# Nanobody mutations at the surface of a DinB family protein

The target was a DinB family protein from Actinomycetes.

Target sequence: MTDPVTPEPDTKDWTHVLQHGCAECGFDPAHEVGATGRWIRSALPRWDAVLQRPDATTRPAPEVWSPTEYAAHVVDVFLLFRARLELMVADDAPADGARFDDWDQDATALARRYWERDPAEVAHELTVAGTALADAFDAVPEDRWDRVGLRSNGSVFTTATFAAYLRHDVEHHLWDVAG

Starting nanobody, numbered sequentially along the chain: EVQLLESGGGLVQAGDSLRLSCAASGRTISLDAMGWFRQAPGKEREFVAAIILIGGTTYYADSVKGRFTISRDNAKNTVYLQMNSLKPEDTAIYYCAAAKFLDPGRYYDEDAYDYWGQGTQVTVSS

Here is the predicted structure of the unmutated complex.
């Protein structure tokens, strides 16, 4: 049994959407950050519907992820963003900003074998991880939306732009799978 | 099923360093986080350190910040706890723990962890 072809790396710096939006998926960066948790919860049924499709595990082309592989990626995004959010909003966060490393999503996909994932299992994981992240955004204190996050590739976030960045990632991948 | 096996405990003197290892086996590909807890005689088990396996974010108890470092070796499914400047109050059984989905706001909460090792004794003499 051969491992599938690794898709082309996504080397774009997606932070540009925070100022300009995304022409592909129609993302609009203007957003009420206090509604982030509510938005995340509204996205979960859309992913559940995607994962119930007969072709949920079928790659549309050898170099393009299946809907289930995209969903597994979104689970890992939820987990990663939950950890980064906690660093940014912590009582003891550094005054000049919380720091976190850039993430190699393609290496993660290979190591966690996304192509072997069961859609029902991934749907459950999306609900658990997404709900936890939504709850975390709901709990962000009003005076911590301007906390700073510094990604090792040079990107700078506030808690507010970090929330918008999350929303784009999830919305773009829903667009990728026609969800 | 995930099994966790701690090693590296022992008897050391105050000021010494010690490195604990925790090897994970089984369905480790589903793990989100690993961490260390400790229990001194007659006390409740307490959080020491945790690492989120996606992205490598680390958390520490205040009592060990600056002295202990948690790290991982992805190739070996192993997490380490480097313990420097050890004090007699660090004497405890150290337990490795792992979670399938760790709520990062509860990294300190033992109930958030699904799998536990049998523990390794660390004794720091004055």
């Amino acid at each position: 049994m051969t491992d599938p072809v690794t898709p082309e790396p996504d080397t774009k710096d997606w932070t540009h959407v925070l100022q300009h939006g995304c022409a592909e998926c129609g993302f609009d960066p203007a957003h009420e950050v206090g509604a982030t948790g509510r938005w995340i919860r509204s996205a979960l049924p859309r992913w559940d519907a995607v994962l119930q499709r007969p072709d949920a595990t079928t790659r549309p082309a050898p170099e393009v992820w299946s809907p289930t592989e995209y969903a597994a990626h979104v689970v890992d995004v939820f987990l990663l963003f939950r950890a980064r959010l906690e660093l940014m909003v912590a009582d003891d966060a550094p005054a000049d900003g919380a720091r976190f490393d850039d993430w190699d999503q393609d290496a993660t996909a290979l190591a966690r074998r996304y192509w072997e994932r069961d859609p029902a299992e991934v749907a459950h994981e999306l609900t658990v991880a997404g709900t936890a992240l939504a709850d975390a955004f709901d709990a962000v204190p009003e005076d911590r939306w301007d906390r700073v996050g510094l990604r090792s590739n040079g990107s700078v976030f506030t808690t507010a732009t970090f929330a918008a960045y999350l929303r784009h990632d999830v919305e773009h991948h829903l667009w990728d799978v026609a969800g | 099923e995930v099994q966790l096996l701690e090693s590296g405990g022992g008897l050391v003197q105050a000021g010494d360093s010690l490195r604990l290892s925790c090897a994970a086996s089984g369905r480790t590909i589903s793990l989100d986080a690993m961490g260390w807890f400790r229990q001194a005689p007659g006390k409740e088990r307490e959080f020491v350190a945790a690492i989120i396996l996606i992205g490598g974010t680390t958390y520490y108890a205040d009592s060990v910040k600056g002295r202990f470092t948690i790290s991982r070796d992805n190739a070996k499914n192993t997490v380490y706890l480097q313990m420097n400047s050890l004090k007699p109050e660090d004497t405890a059984i150290y337990y490795c723990a792992a979670a399938k989905f760790l709520d990062p706001g509860r990294y300190y909460d033992e109930d958030a962890y699904d799998y536990w090792g049998q523990g390794t004794q660390v004794t720091v003499s004055s």

All structures and outcomes here were computed, and none was measured in an experiment.

## CDR2 and CDR3 against the target helices

The first design carried Tyr59→Ile in CDR2, and predicted binding was weaker. The tyrosine had rested against target Glu86, whereas the shorter isoleucine found no lasting partner. Binder Ile52 also lost its packing on target Ala83, and binder Asp103 its salt bridge to target Arg82.

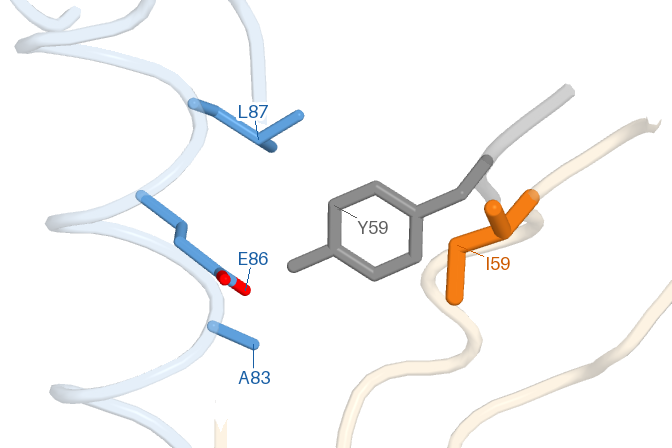
Tyr59→Ile near target Ala83, Glu86 and Leu87, with the old side chain gray, the new one orange and target residues blue. Throughout, dashed lines are the polar contacts of just the one model drawn; the description keeps to bonds found in a majority of the models.

Phe101→Trp, in CDR3, brought a large predicted loss. The phenylalanine had lain against target Leu79, Glu125 and Val128, but the mutant could not be placed reliably. The larger indole ring may not have fitted this patch.

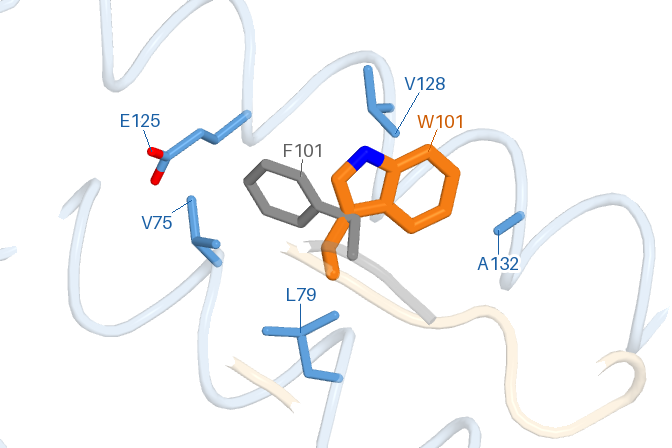
Phe101→Trp laid onto the earlier pose, near target Leu79, Glu125 and Val128.

With Thr57→Arg in CDR2, the modelled interface deteriorated sharply. Threonine had touched target Ala83 and Leu87, and arginine left the binding position uncertain. A long, charged side chain was probably a poor match for these nonpolar neighbours.

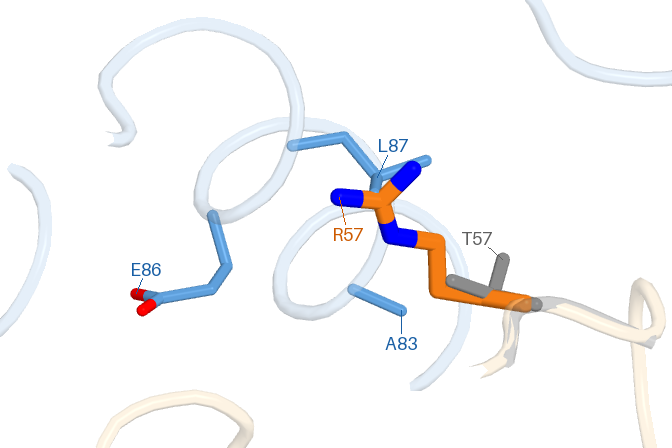
Thr57→Arg laid onto the earlier pose, near target Ala83, Glu86 and Leu87.

## CDR1 beside target Arg112

Ile29→Val came out ahead in the prediction and became the current lead. Valine kept the backbone hydrogen bond and packing with target Arg112 while giving up contact with target Arg113. These contacts did not explain why removing one carbon helped.

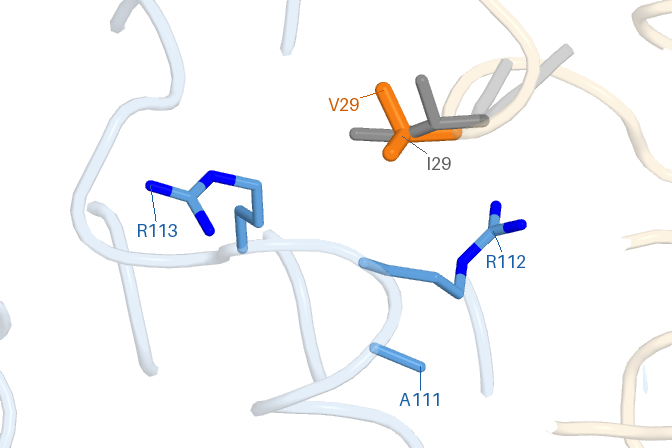
Ile29→Val beside target Ala111, Arg112 and Arg113.

## The helical face and its edge near target Trp103

Phe101→Leu with Gly105→Asp reduced predicted binding. In the current lead, binder Phe101 had no persistent contact, whereas leucine reached target Leu79, Glu125 and Val128. The new Asp105 paired with target Arg82, which glycine had only grazed, and binder Tyr59 gained a hydrogen bond to target Glu86. However, binder Asp103 lost its own bridge to Arg82, and binder Pro104 left target Ala83. One salt bridge had apparently just replaced another, though neither mutation could be blamed alone.

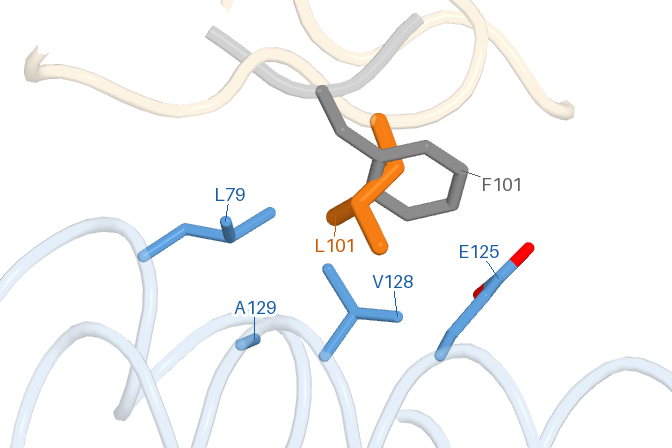
Phe101→Leu near target Leu79, Glu125, Val128 and Ala129.

Ile54→Leu combined with Phe101→Asn fell far behind in the prediction. Binder Ile54 had nestled among target Asp76, Leu80, Trp103 and Arg112, and the double mutant had no dependable placement. Either the altered branching at 54 or the polar amide at 101 could have been responsible.

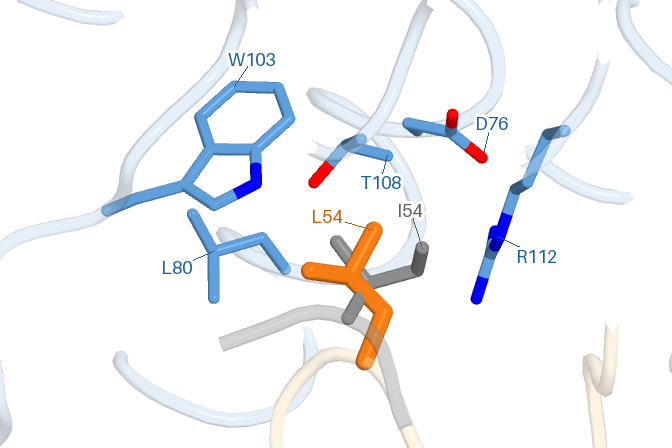
Ile54→Leu among target Asp76, Leu80, Trp103 and Arg112.

Leu31→Ile and Pro104→Phe together gave a predicted loss. Binder residue 31 kept its backbone hydrogen bond to target Arg112, and phenylalanine added target Leu79 to the proline's contacts with target Arg82 and Ala83. The contacts offered no explanation, although proline's rigidity may have helped shape CDR3.

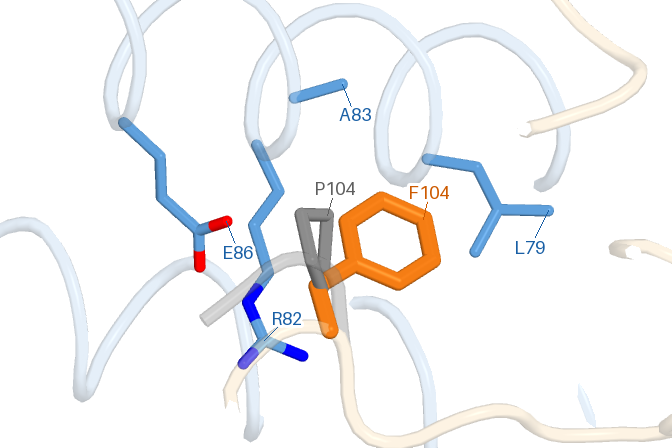
Pro104→Phe near target Leu79, Arg82, Ala83 and Glu86.

Predicted binding was weaker with Lys100→Leu. The lysine had no stable partner on the target, while leucine touched target Ala83 with the nanobody bound in a different pose. The new nonpolar contact was thus part of a rearrangement, rather than an addition to the existing interface.

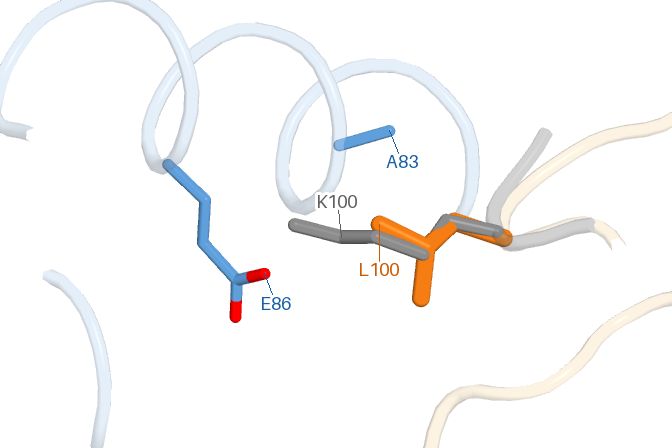
Lys100→Leu near target Ala83 and Glu86, with the old binder laid onto the new pose.

Asp103→Arg made the modelled interface deteriorate severely. The binder's aspartate had formed a salt bridge with target Arg82, and no convincing complex emerged after the charge reversal. Attraction had probably turned into repulsion between two arginines.

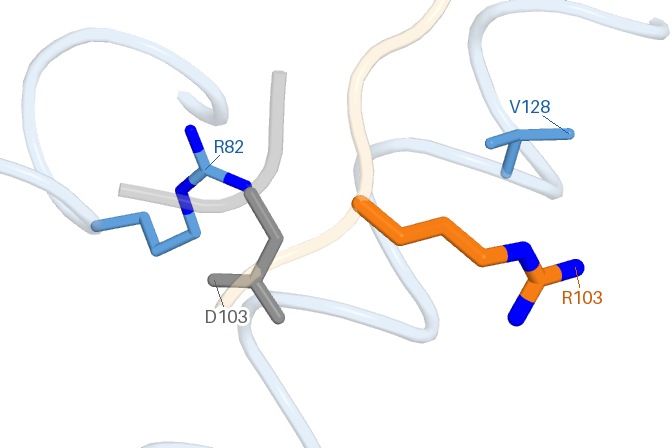
Asp103→Arg near target Arg82 and Val128.

For Ile54→Phe, predicted binding was much weaker. The isoleucine's fit among target Asp76, Leu80, Trp103 and Arg112 gave way to an uncertain pose. Because this mutation stood alone, it suggested that hydrophobicity was not enough here and that size and shape mattered.

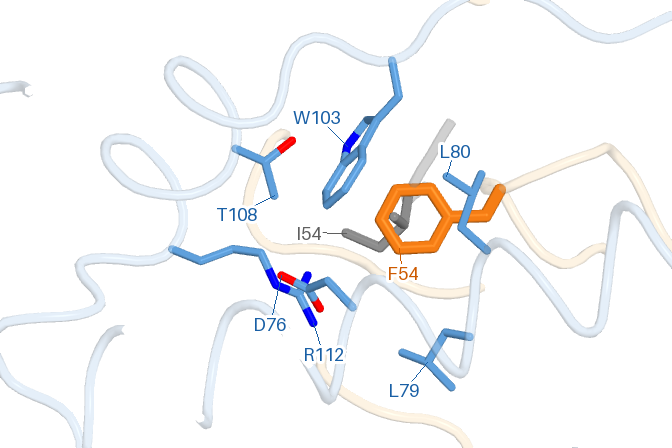
Ile54→Phe among target Asp76, Leu80, Trp103 and Arg112.

Gly55→Ala produced a predicted gain and joined Val29 in the current lead. Glycine had brushed target Leu80, Asp101 and Trp103, and alanine made similarly light contact with target Leu80 and Ala83. Binder Tyr59 gained a hydrogen bond to target Glu86, while binder Pro104 lost its packing on Ala83. With so little direct contact, the methyl group may have acted by restricting the flexibility of CDR2.

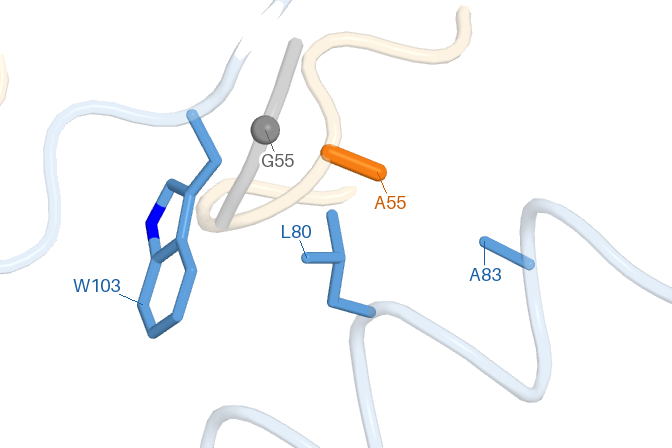
Gly55→Ala near target Leu80, Ala83 and Trp103.

## Around target Leu79 and Glu125

Asp32→Leu with Gly105→His greatly reduced predicted binding. Leucine touched target Leu79 as aspartate had, and histidine reached target Ala132, whereas glycine had skimmed target Glu86. The nanobody shifted, giving binder Phe101 and Asp103 new packing but pulling binder Val29 off target Arg112. Binder Arg27 lost its salt bridge to target Glu121 and ended up near the like-charged target Arg113. Dislodging CDR1 was the likely cost, whichever mutation caused it.

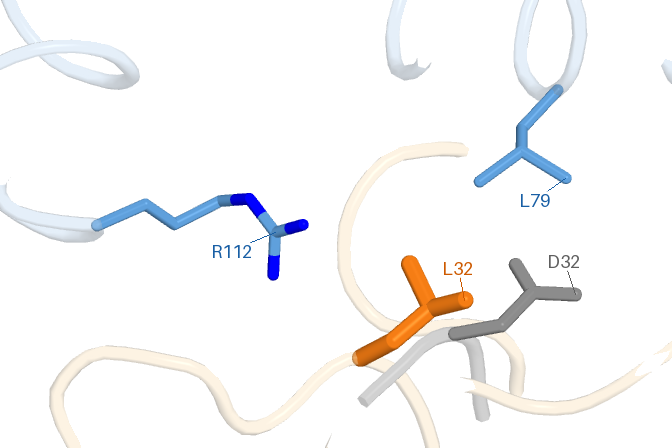
Asp32→Leu near target Leu79 and Arg112.

The Phe101→Met design came out behind in the prediction. In the current lead, the ring covered target Leu79, Val128, Ala129 and Ala132. Methionine covered a similar patch, trading Ala132 for target Glu125, but binder Ile54 lost target Leu80 and binder Pro104 lost target Glu86. A flexible chain may have seated the nanobody less well than a rigid ring of the right size.

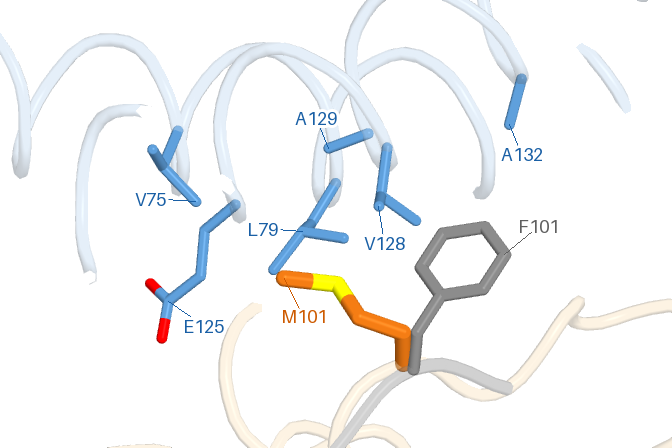
Phe101→Met near target Leu79, Glu125, Val128, Ala129 and Ala132.

Asp32→Glu led to a predicted loss. It kept the charge and the contact with target Leu79, but binder Phe101 exchanged target Ala132 for Glu125. Binder Val29 also lost a contact with target Arg113 that was present in the current lead, and the bond from binder Tyr59 to target Glu86 disappeared. The extra methylene seemed enough to disturb the surrounding fit.

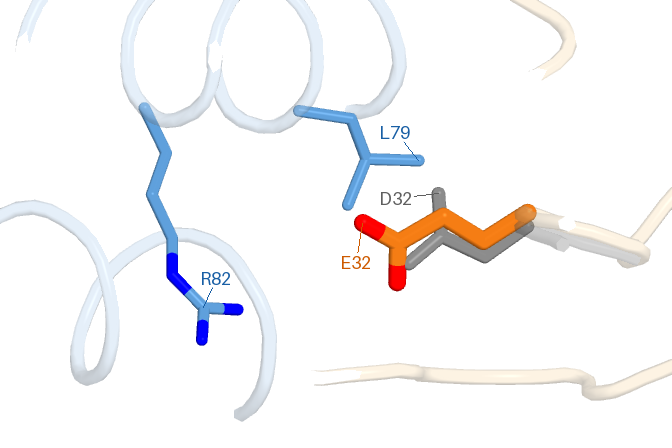
Asp32→Glu near target Leu79 and Arg82.

With Thr28→Asn and Ala99→Val, the modelled interface improved greatly, and this design became the current lead. Threonine had lacked a steady partner, whereas asparagine hydrogen-bonded to target Glu125. Binder Ser30 gained a hydrogen bond to target Arg117, framework Asn77 bonded to the backbone of target Ala111, and binder Phe101 added packing on Glu125. Binder Val29, meanwhile, released target Arg112 and Arg113.

The new polar network plausibly outweighed those losses. Binder residue 99 made no lasting target contact before or after, but it could have influenced loop shape, so the credit belonged to the pair.

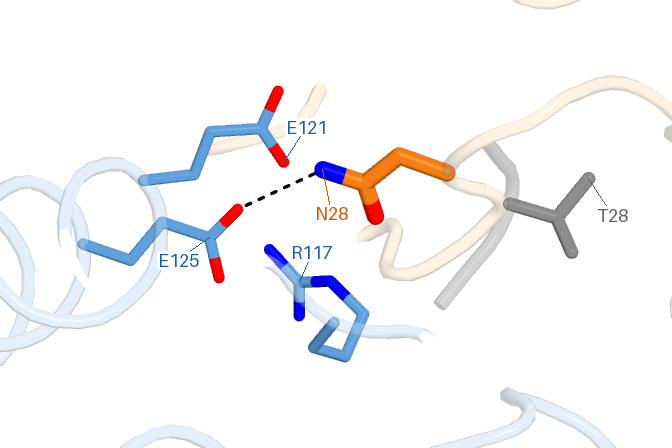
Thr28→Asn near target Arg117, Glu121 and Glu125, with the old binder laid onto the new pose.

## The CDR1 and CDR2 contacts

Ile52→Pro caused a large predicted loss. Isoleucine had only brushed target Ala83, and proline made no steady contact. The pose shifted, and despite new packing by binder Leu53 and Pro104, binder Arg27, Asn28 and Ser30 lost their polar links to target Glu121, Glu125 and Arg117. Proline, which restricts the backbone and lacks an amide hydrogen, may have distorted the base of CDR2.

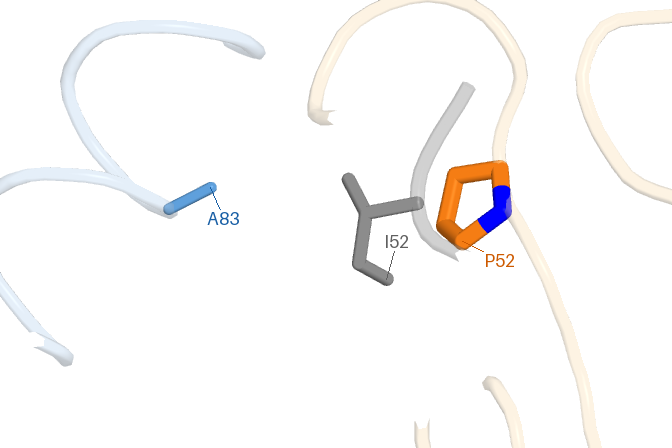
Ile52→Pro near target Ala83.

Ser30→Arg left predicted binding essentially unchanged and was not carried forward. Serine had touched target Arg112 and hydrogen-bonded to target Arg117. Arginine formed a salt bridge with target Glu125 and reached target Leu79, but placed its positive charge near both target arginines. Attraction and repulsion may have cancelled. Nearby, binder Ile54 traded Arg112 for Leu79, which binder Asp32 no longer touched.

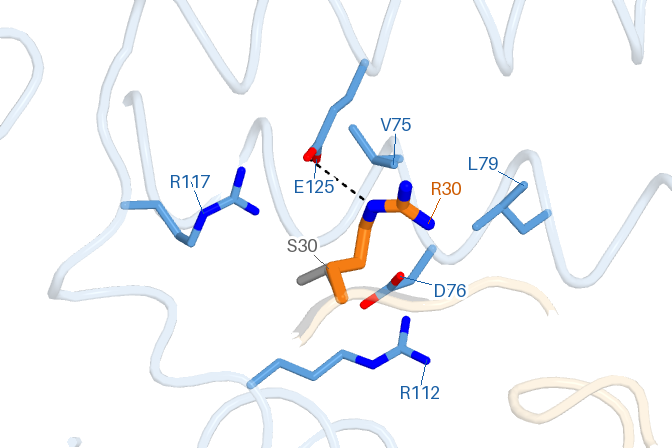
Ser30→Arg near target Leu79, Arg112, Arg117 and Glu125.

Thr57→Ile with Phe101→Lys came out far behind in the prediction. Isoleucine packed against target Ala83, Arg84 and Leu87, where threonine now made only light contact. Lysine formed a salt bridge with target Glu125 but abandoned the ring's contacts with target Leu79, Val128 and Ala129. The pose moved, and the polar links of binder Arg27, Asn28 and Ser30 broke. The new contacts apparently could not compensate, though the two mutations' effects were not separated.

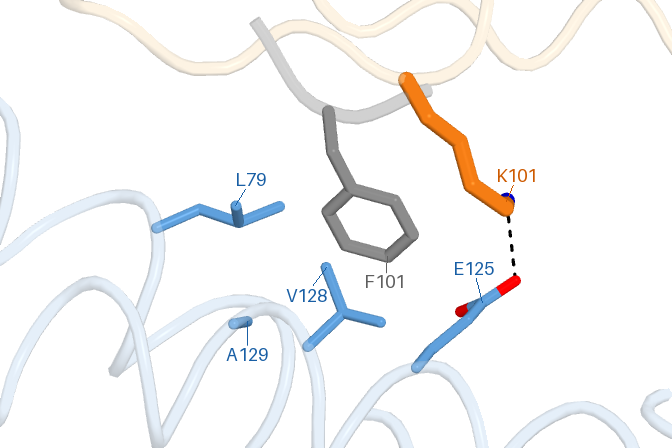
Phe101→Lys near target Leu79, Glu125, Val128 and Ala129.

## What the target favored

The best design carried Thr28→Asn, Ile29→Val, Gly55→Ala and Ala99→Val. Its interface was modelled with confidence, and its predicted binding was much stronger than that of the starting nanobody.

Final sequence: EVQLLESGGGLVQAGDSLRLSCAASGRNVSLDAMGWFRQAPGKEREFVAAIILIAGTTYYADSVKGRFTISRDNAKNTVYLQMNSLKPEDTAIYYCAAVKFLDPGRYYDEDAYDYWGQGTQVTVSS

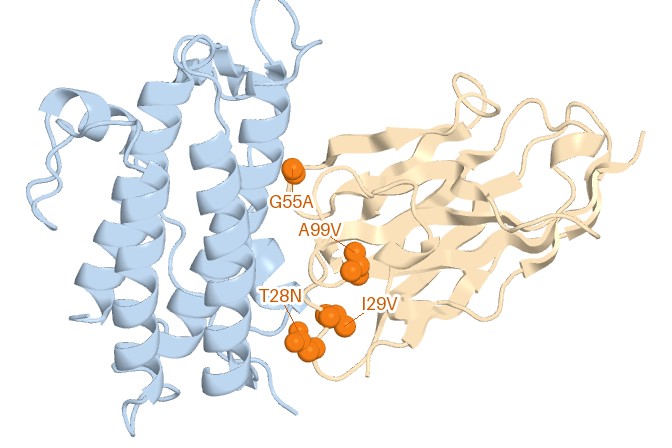
The whole final complex, with the target pale blue, the binder pale orange and side chains that differ from the start as orange spheres.

The predictions favored a polar CDR1 matched to the target's charged residues: binder Arg27 with target Glu121, Asn28 with target Glu125, and Ser30 with target Arg117. The backbones of binder Gly26 and Arg27 bonded to target Arg113, and that of binder Leu31 to target Arg112, while framework Asn77 held the backbone of target Ala111.

The packing sites favored specific shapes: binder Ile54 among target Asp76, Leu80, Trp103 and Arg112, and binder Phe101 across target Leu79, Glu125, Val128 and Ala129. Target Arg82 favored acidic partners, first binder Asp103 and, in the final complex, binder Asp32, alongside a backbone hydrogen bond from binder Leu102.

The predictions argued against larger rings at binder positions 54 and 101, arginine at 57 or 103, proline at 52, isoleucine at 59, leucine at 100 and a longer acid at 32. They favored small changes that preserved the packing sites and extended the polar network, and disfavored new contacts gained at the price of dislodging CDR1.